Nanobody substitutions against a KfrA N-terminal domain protein

A threonine near the end of a helix is the landmark of this site, because the starting nanobody pairs with it backbone to backbone. Around it lie glutamates, leucines and a short loop. The target is a KfrA N-terminal DNA-binding domain-containing protein from Methylobacteriaceae, possibly just one domain of it. All structures and outcomes here come from computation, and none has been measured in an experiment.

Target sequence: MRLNPDLRTKQPESRAMTTVATASRYARRLVEVEARTTGQPVKEVAKHVAARLRQPYGSIWGLLFRAPKTVSAELLVALQEAVERQVRLEIQALENELLAVRLGALRRDDRALEEIEAGIAGLKARLAASQEVAR

Starting nanobody: QVQLQESGGGLVQAGGSLRLSCAASGTTSRIYGSGWYRQAPGKQREWVAGISFGGDTRYADFVKGRFTISRDNAKNTVFLQMNSLKPEDTAVYYCNRRNIIGSGGTDPWGKGTQVTVSS

Folding the sequences together gives this model.
Amino acid sequence: MRLNPDLRTKQPESRAMTTVATASRYARRLVEVEARTTGQPVKEVAKHVAARLRQPYGSIWGLLFRAPKTVSAELLVALQEAVERQVRLEIQALENELLAVRLGALRRDDRALEEIEAGIAGLKARLAASQEVAR
Amino acid sequence: QVQLQESGGGLVQAGGSLRLSCAASGTTSRIYGSGWYRQAPGKQREWVAGISFGGDTRYADFVKGRFTISRDNAKNTVFLQMNSLKPEDTAVYYCNRRNIIGSGGTDPWGKGTQVTVSS
């Protein structure tokens, strides 16, 4: 009679730490982009993000500053969906800027164009990788 | 480079209203967020309101529904409508613009526009 391998019992902790790291990365991205673009202090942005996701402020704060041991599936999904939505808005904003330059509505600057194009490409790759995992 | 001009300040009685403007040249508002700040004499500059690149608005707690931030993309201008003004709102008001690319810091502060609310 075989017992389950020790590898199965060790995988949950390693996967849980990876899941928390992913959730923390998502929370930081949401909060940092909004704080940068609005100028609002990080603490207040975290409150806003938590309210928007219908999640407790303490859960968002913990992901930013406390390194929790676990994260709920509901919170991780909410964060992932919010990050994907934010990334799509960023791509649209950058594509609109690029179009405005190409149509002559904004001053042409080759270095700025390269940065915009690289930014779009990077964001699209991030979105494609996220959708591939979700299959 | 982005150049910012704040305007619309002045002297107003308590309970009155003012509309501040922040005009920017050389950018579109679609890839920049904006924030309004204020600094009273002898105090540190404090954040008042912000609008993200996606149009989401946020306000400091002391605003309590009295101020509204908005923008007009066609004019590349951000506004702060200030209603029910109180003497404690007296300060120099500054705007700032911030982009989502993160390729540099924030733009330099302008000279600001003075708001004075009399009792």

Numbering runs sequentially along each chain and follows no antibody scheme. Substitutions are always in the nanobody, and each candidate is built on and compared with the incumbent, the best design so far.

At the start, the nanobody's Ser34 makes that backbone bond with target Thr37, and its framework Trp47 lies against the target loop from Gly39 to Pro41. CDR1 meets target Glu97, CDR2 spans target Gln40, His48 and Leu89, and CDR3 reaches target Arg36 and Leu94.

The first candidate carries R30L and I31V in CDR1. Arg30 only grazes target Ala93, Asn96 and Ala100, while Ile31 rests on target Glu97. The modelled interface improves, and both substitutions are kept. Leu30 makes only light contact, but Val31 settles against target Ala93, Leu94 and Glu97 and hydrogen-bonds to Glu97 through its backbone. The smaller side chain may let the loop sit closer to the helix.

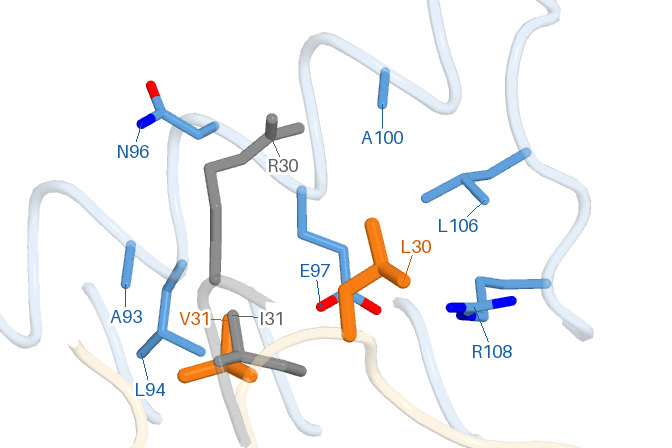
R30L and I31V near target Ala93, Leu94 and Glu97, with old side chains gray, new ones orange and target residues blue. Here and below, any dashes link polar atoms that lie close in one sampled model; the text counts only contacts that most of the models share.

In CDR3, I101K and G102Y replace an isoleucine lying against target Leu94 and Ile116 and a glycine with no lasting contact. The pair is predicted to be severely damaging, and no reliable binding arrangement emerges. A charge on that hydrophobic patch could be responsible, as could the loss of glycine's flexibility.

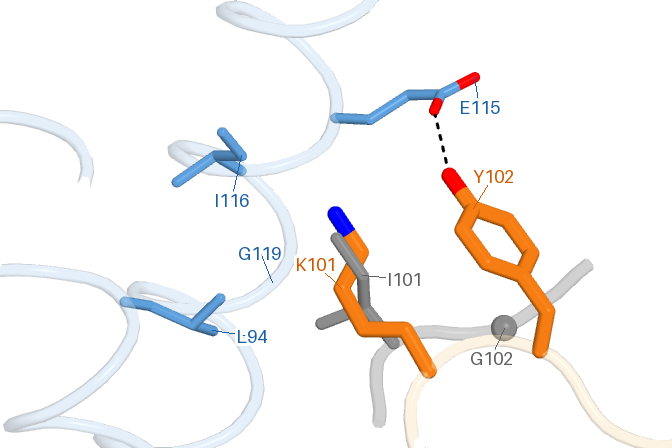
I101K and G102Y with target Leu94, Glu115, Ile116 and Gly119.

S29Y in CDR1 comes with N99R in CDR3. Ser29 hydrogen-bonds to target Glu97, and Asn99 brushes target Arg36. This candidate is superior by the score and becomes the incumbent. Tyr29 only skims target Glu97 and Arg108, while Arg99 forms a salt bridge with target Glu115. That charge pair is the most visible explanation, though the tyrosine may contribute too.

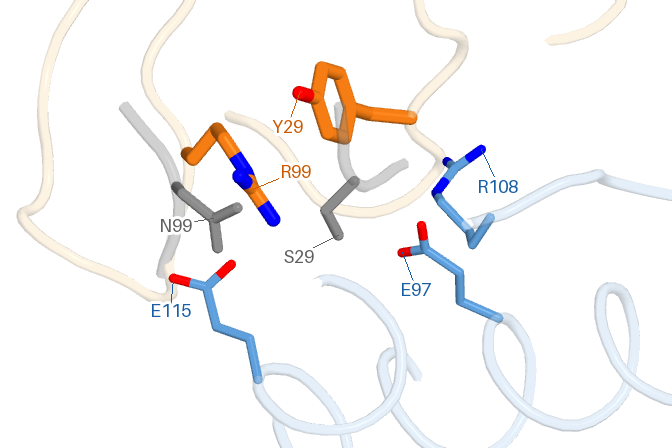
S29Y and N99R with target Glu97, Arg108 and Glu115.

L30K and G33R bring two positive charges into CDR1. Leu30 by now leans on target Glu97 and Leu106, and Gly33 has slight contact with target Thr37. The modelled interface deteriorates sharply, leaving no dependable pose. Lysine may suit the leucine contact poorly, or arginine may crowd the neighbouring backbone bond to Thr37.

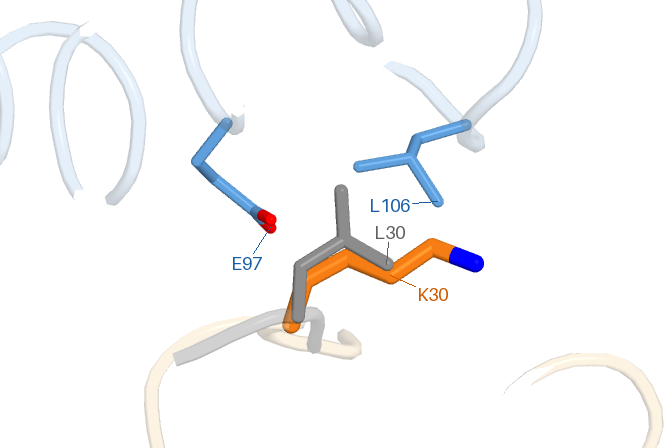
L30K with target Glu97 and Leu106.

Next are F53Y and R99Q. Phe53 in CDR2 covers target Leu89, Glu90 and Ala93, and Arg99 holds its bridge to target Glu115. The result is inferior by the score. Tyr53 keeps the same partners, whereas Gln99 makes a backbone hydrogen bond to target Arg36 but gives up the salt bridge. The lost charge is the likelier cause, although a cost from the added hydroxyl cannot be excluded.

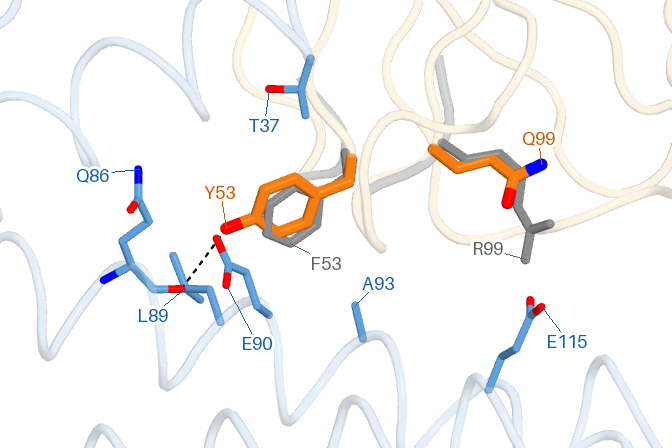
F53Y and R99Q with target Leu89, Glu90, Ala93 and Glu115.

D56E lengthens a CDR2 aspartate that has no steady partner on the target. It is predicted to be tolerated, with no real gain, so the incumbent stays. Glu56 comes near the like-charged target Glu34 and finds no favorable contact.

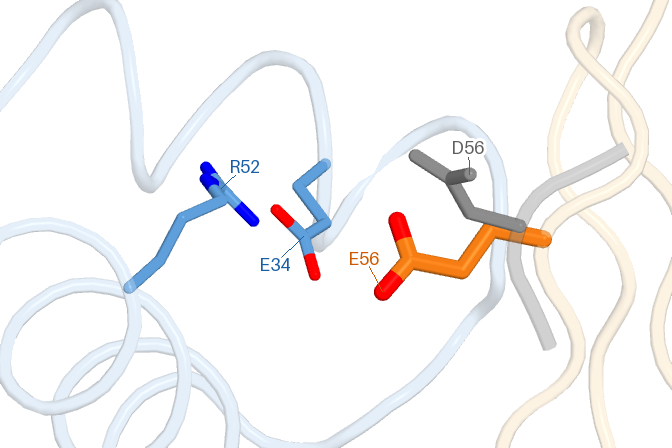
D56E with target Glu34 and Arg52.

V31I restores the original isoleucine where Val31 sits against target Ala93 and Leu94. The modelled interface deteriorates. Ile31 touches the same two residues and the nanobody's Tyr29 gains some packing, but its Ile100 loses contact with target Glu90. Since this substitution stands alone, it supports valine here, perhaps because one more carbon disturbs the fit of the adjacent loops.

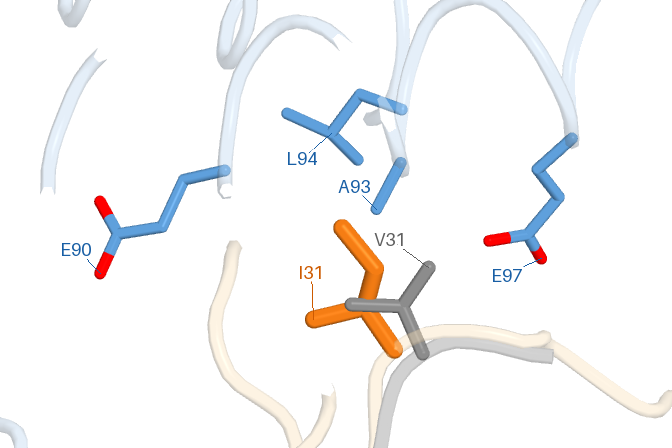
V31I with target Glu90, Ala93, Leu94 and Glu97.

Y29F and R58K both look conservative. Tyr29 lightly touches target Glu97 and Arg108, while Arg58 in CDR2 forms a salt bridge with target Glu34 and both packs against and hydrogen-bonds to target Gln40 and His48. Together they are predicted to be heavily damaging. Phe29 remains peripheral. Lys58 keeps only the Gln40 packing and sits near positive target Arg52, and some hydrophobic contacts elsewhere disappear. Lysine probably cannot reproduce the spread of bonds that a guanidinium group offers, though the missing tyrosine hydroxyl may also matter.

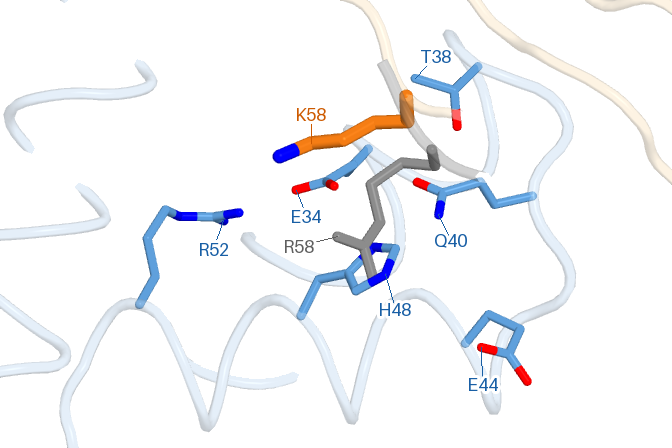
R58K with target Glu34, Gln40, His48 and Arg52.

V31P and I101L alter two hydrophobic contacts: Val31 on target Ala93 and Leu94, and Ile101 on target Leu94, Glu115 and Ile116. By the score, this candidate is inferior. The nanobody shifts, Pro31 has no stable contact, and Leu101 merely grazes target Arg36 and Gly119. Both positions let go of Leu94, suggesting that shape matters here as well as hydrophobicity.

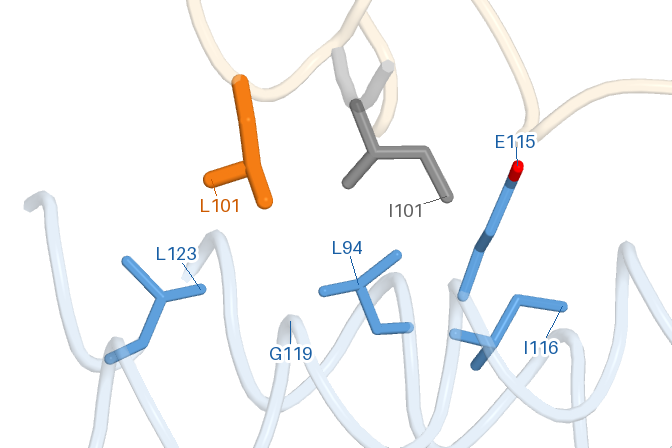
I101L with target Leu94, Glu115, Ile116 and Gly119.

D107E changes a CDR3 residue that makes no consistent contact with the target. It is predicted to be advantageous and is carried forward. Glu107 also stays clear of the target, but the nanobody's Arg99 gains a backbone hydrogen bond to target Arg36. An indirect effect on loop shape is possible, although the contacts do not establish a cause.

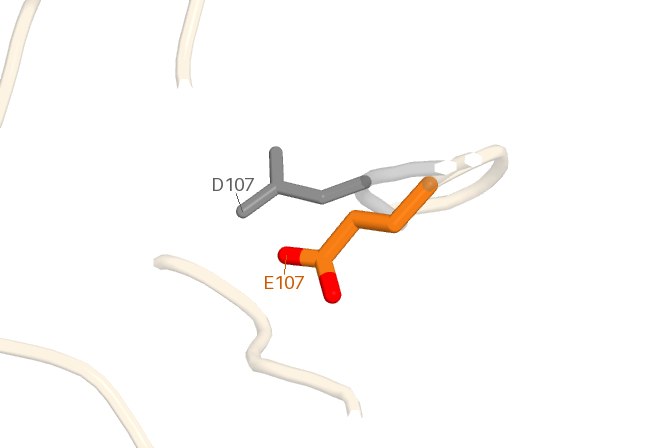
D107E, with the old binder laid onto the new pose and no target residue close enough to draw.

T28I is paired with R98E. Thr28 in CDR1 just reaches target Arg108, and Arg98 in CDR3 lies against target Arg36. This candidate is far inferior by the score and yields no trustworthy complex. A glutamate might seem a natural partner for Arg36, but the reversal could upset the packing or support of CDR3. Its effect cannot be separated from that of Ile28.

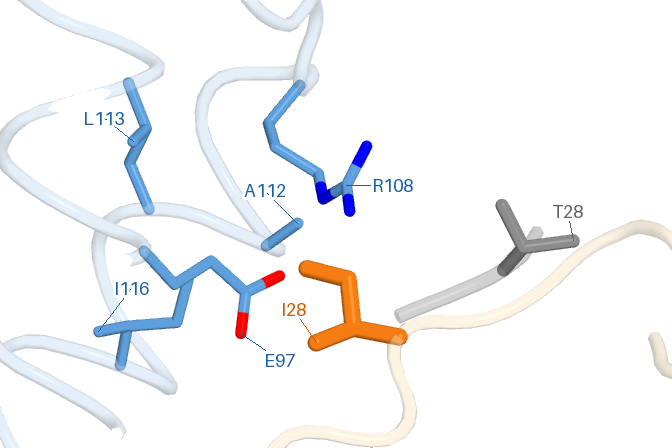
T28I, with the variant laid onto the earlier design's pose, near target Glu97, Arg108 and Ile116.

F53L and R58M both fall in CDR2, where Phe53 covers target Leu89, Glu90 and Ala93, and Arg58 bonds to target Glu34 and His48. The modelled interface deteriorates greatly. Leu53 no longer reaches Ala93. Met58 packs broadly against target Glu34, Thr38, Gln40, Val45 and His48, and the nanobody's Asp56 gains a salt bridge with target Arg52. Those gains apparently cannot replace the arginine's polar bonds, the aromatic ring, or both.

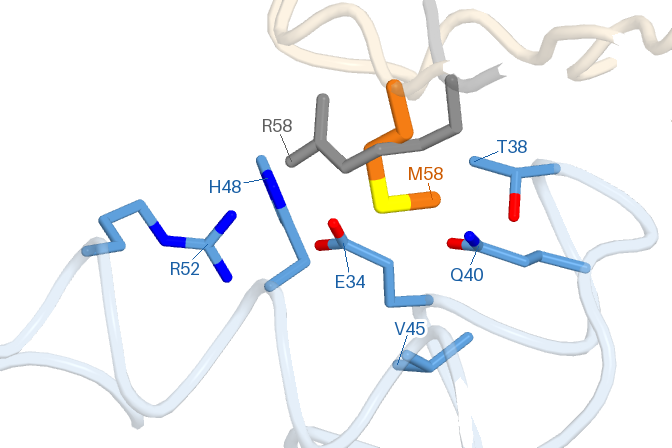
R58M with target Glu34, Thr38, Gln40, Val45, His48 and Arg52.

R98Q and I100W change the CDR3 residues resting on target Arg36 and on target Glu90 and Leu94, respectively. The prediction is one of severe damage, with no convincing pose. Tryptophan may be too bulky for the isoleucine's place, or glutamine may be a poor stand-in for Arg98.

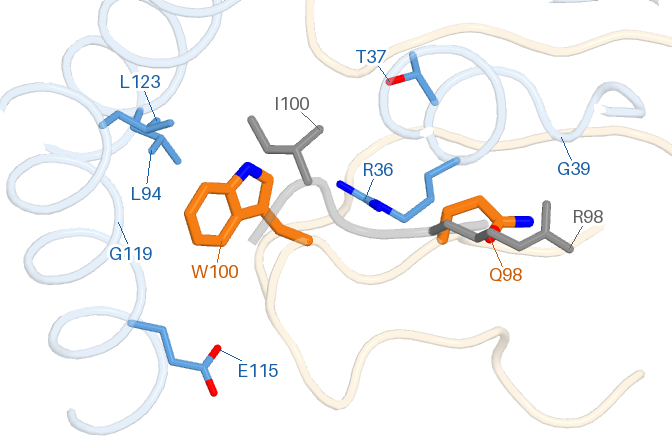
R98Q and I100W with target Arg36, Thr37, Leu94 and Glu115.

G33S adds a small side chain beside target Thr37, while R58A strips away the group that engages target Glu34, Gln40 and His48. The candidate is much inferior by the score, and the model cannot place it with confidence. Losing the arginine's network is a plausible cause, but position 33 may also have no room beyond glycine.

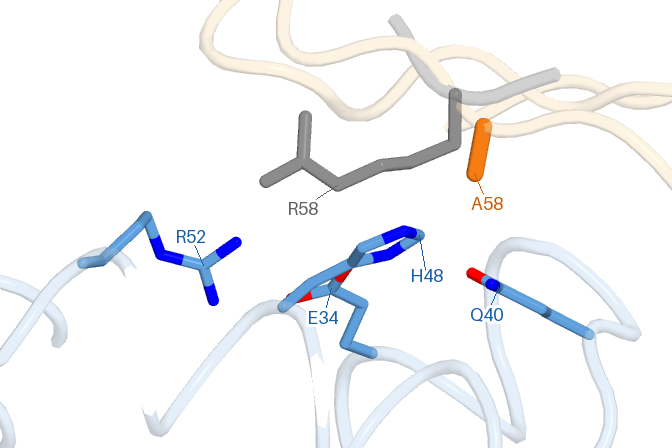
R58A with target Glu34, Gln40, His48 and Arg52.

S52T and G54N enlarge two small CDR2 residues. Ser52 hardly touches target Thr38, and Gly54 has no regular partner. The modelled interface improves, and both join the incumbent. Thr52 packs against target Glu34 and Thr38, Asn54 brushes target Leu89, and the nanobody's Arg98 gains contact with target Thr37. Threonine's extra methyl probably fills a small gap, though neither substitution is tested alone.

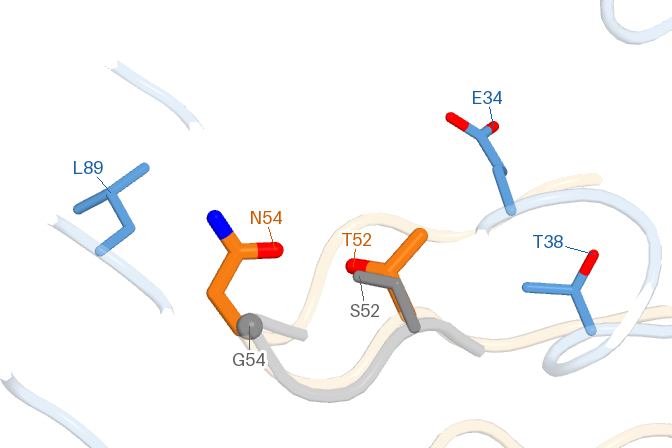
S52T and G54N with target Glu34, Thr38 and Leu89.

Y29N replaces the tyrosine that skims target Glu97 and Arg108. It is predicted to be strongly damaging. Asn29 packs on target Leu106, but the nanobody's Leu30 loses its packing on Leu106 and Glu97, and its Thr28 loses a backbone hydrogen bond to Arg108. The tyrosine seems to help position its neighbours, so light contact does not make a residue dispensable.

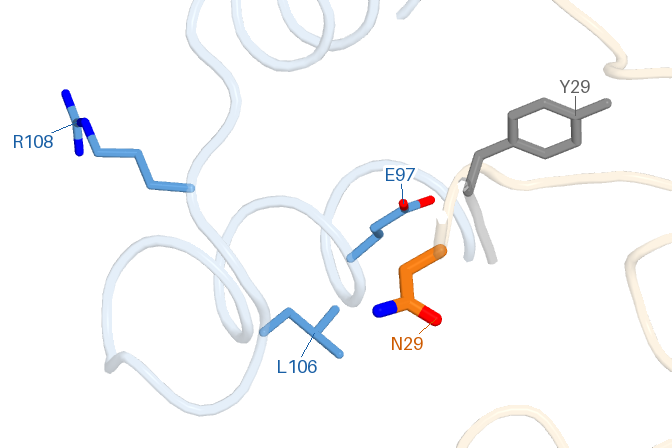
Y29N with target Glu97, Leu106 and Arg108.

I51W and R99Y introduce two aromatics. Ile51 in CDR2 grazes target Thr38, and Arg99 has its backbone bond to target Arg36 and its bridge to target Glu115. By the score, the pair is far inferior. Trp51 makes only faint contact with target Thr37 and Thr38, and Tyr99 loses both bonds. That loss is a likely factor, and the tryptophan's bulk may add to it.

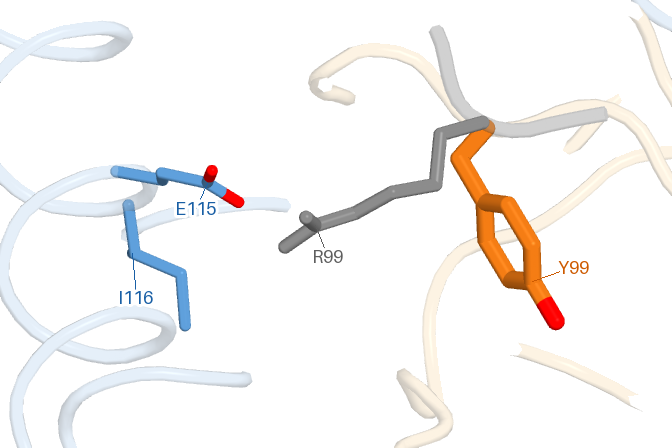
R99Y with target Glu115 and Ile116.

Y29V and R99L put aliphatic side chains in place of the tyrosine near target Glu97 and Arg108 and the arginine bonded to target Arg36 and Glu115. The modelled interface deteriorates badly. Val29 touches as lightly as tyrosine does, and the nanobody's Leu30 comes off target Leu106. Leu99 keeps the backbone bond but cannot form the salt bridge. Both losses echo earlier candidates, so both may contribute.

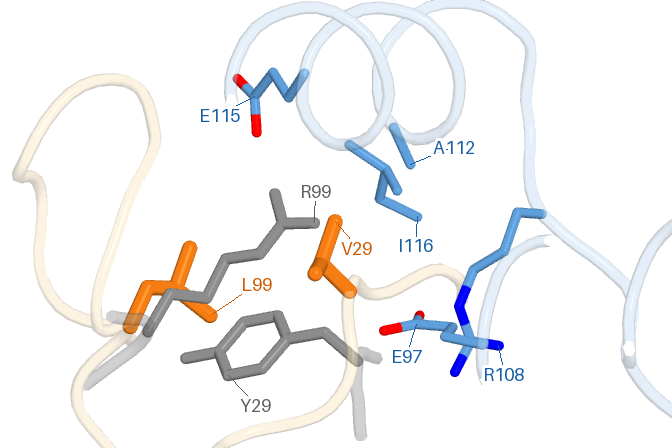
Y29V and R99L with target Glu97, Arg108 and Glu115.

The best design overall therefore carries S29Y, R30L, I31V, S52T, G54N, N99R and D107E. It is far superior to the start by the score, and its interface is predicted with confidence.

Final nanobody: QVQLQESGGGLVQAGGSLRLSCAASGTTYLVYGSGWYRQAPGKQREWVAGITFNGDTRYADFVKGRFTISRDNAKNTVFLQMNSLKPEDTAVYYCNRRRIIGSGGTEPWGKGTQVTVSS

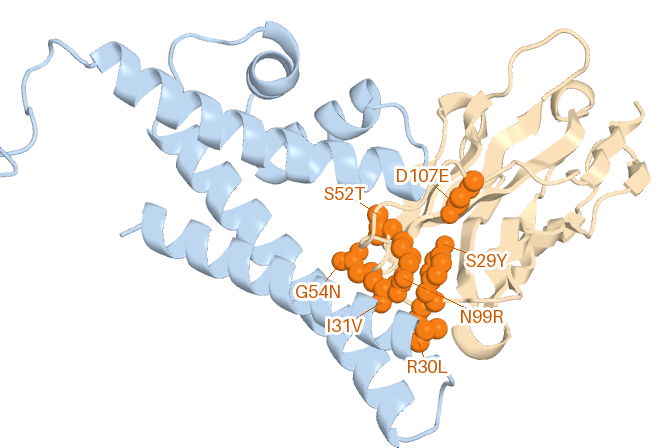
The whole final complex, with the target pale blue, the binder pale orange and side chains that differ from the start as orange spheres.

For this target, the predictions favor a close-fitting hydrophobic core. The nanobody's Val31, Ile100 and Ile101 gather around target Leu94, its aromatic Phe53 covers target Leu89, Glu90 and Ala93, and its Leu30 meets target Glu97 and Leu106, apparently supported by Tyr29. Its Thr52 fits against target Glu34 and Thr38, and Glu107 is preferred for reasons that remain unclear. The Ser34 backbone bond to target Thr37 and the Trp47 contact with the target loop are present at both start and finish, but neither residue is varied.

The predictions also favor arginines on the nanobody: Arg58 for target Glu34, Gln40 and His48, Arg99 for target Glu115, and Arg98 against target Arg36 and Thr37. Every candidate that removes one fares worse, although each also carries another substitution. The clearest things to avoid are isoleucine at nanobody position 31 and asparagine at 29, since each is tested alone. On the weaker evidence of paired substitutions, the predictions also discourage lysine at 30 or 101, tryptophan at 51 or 100, and replacing Gly33 or Gly102.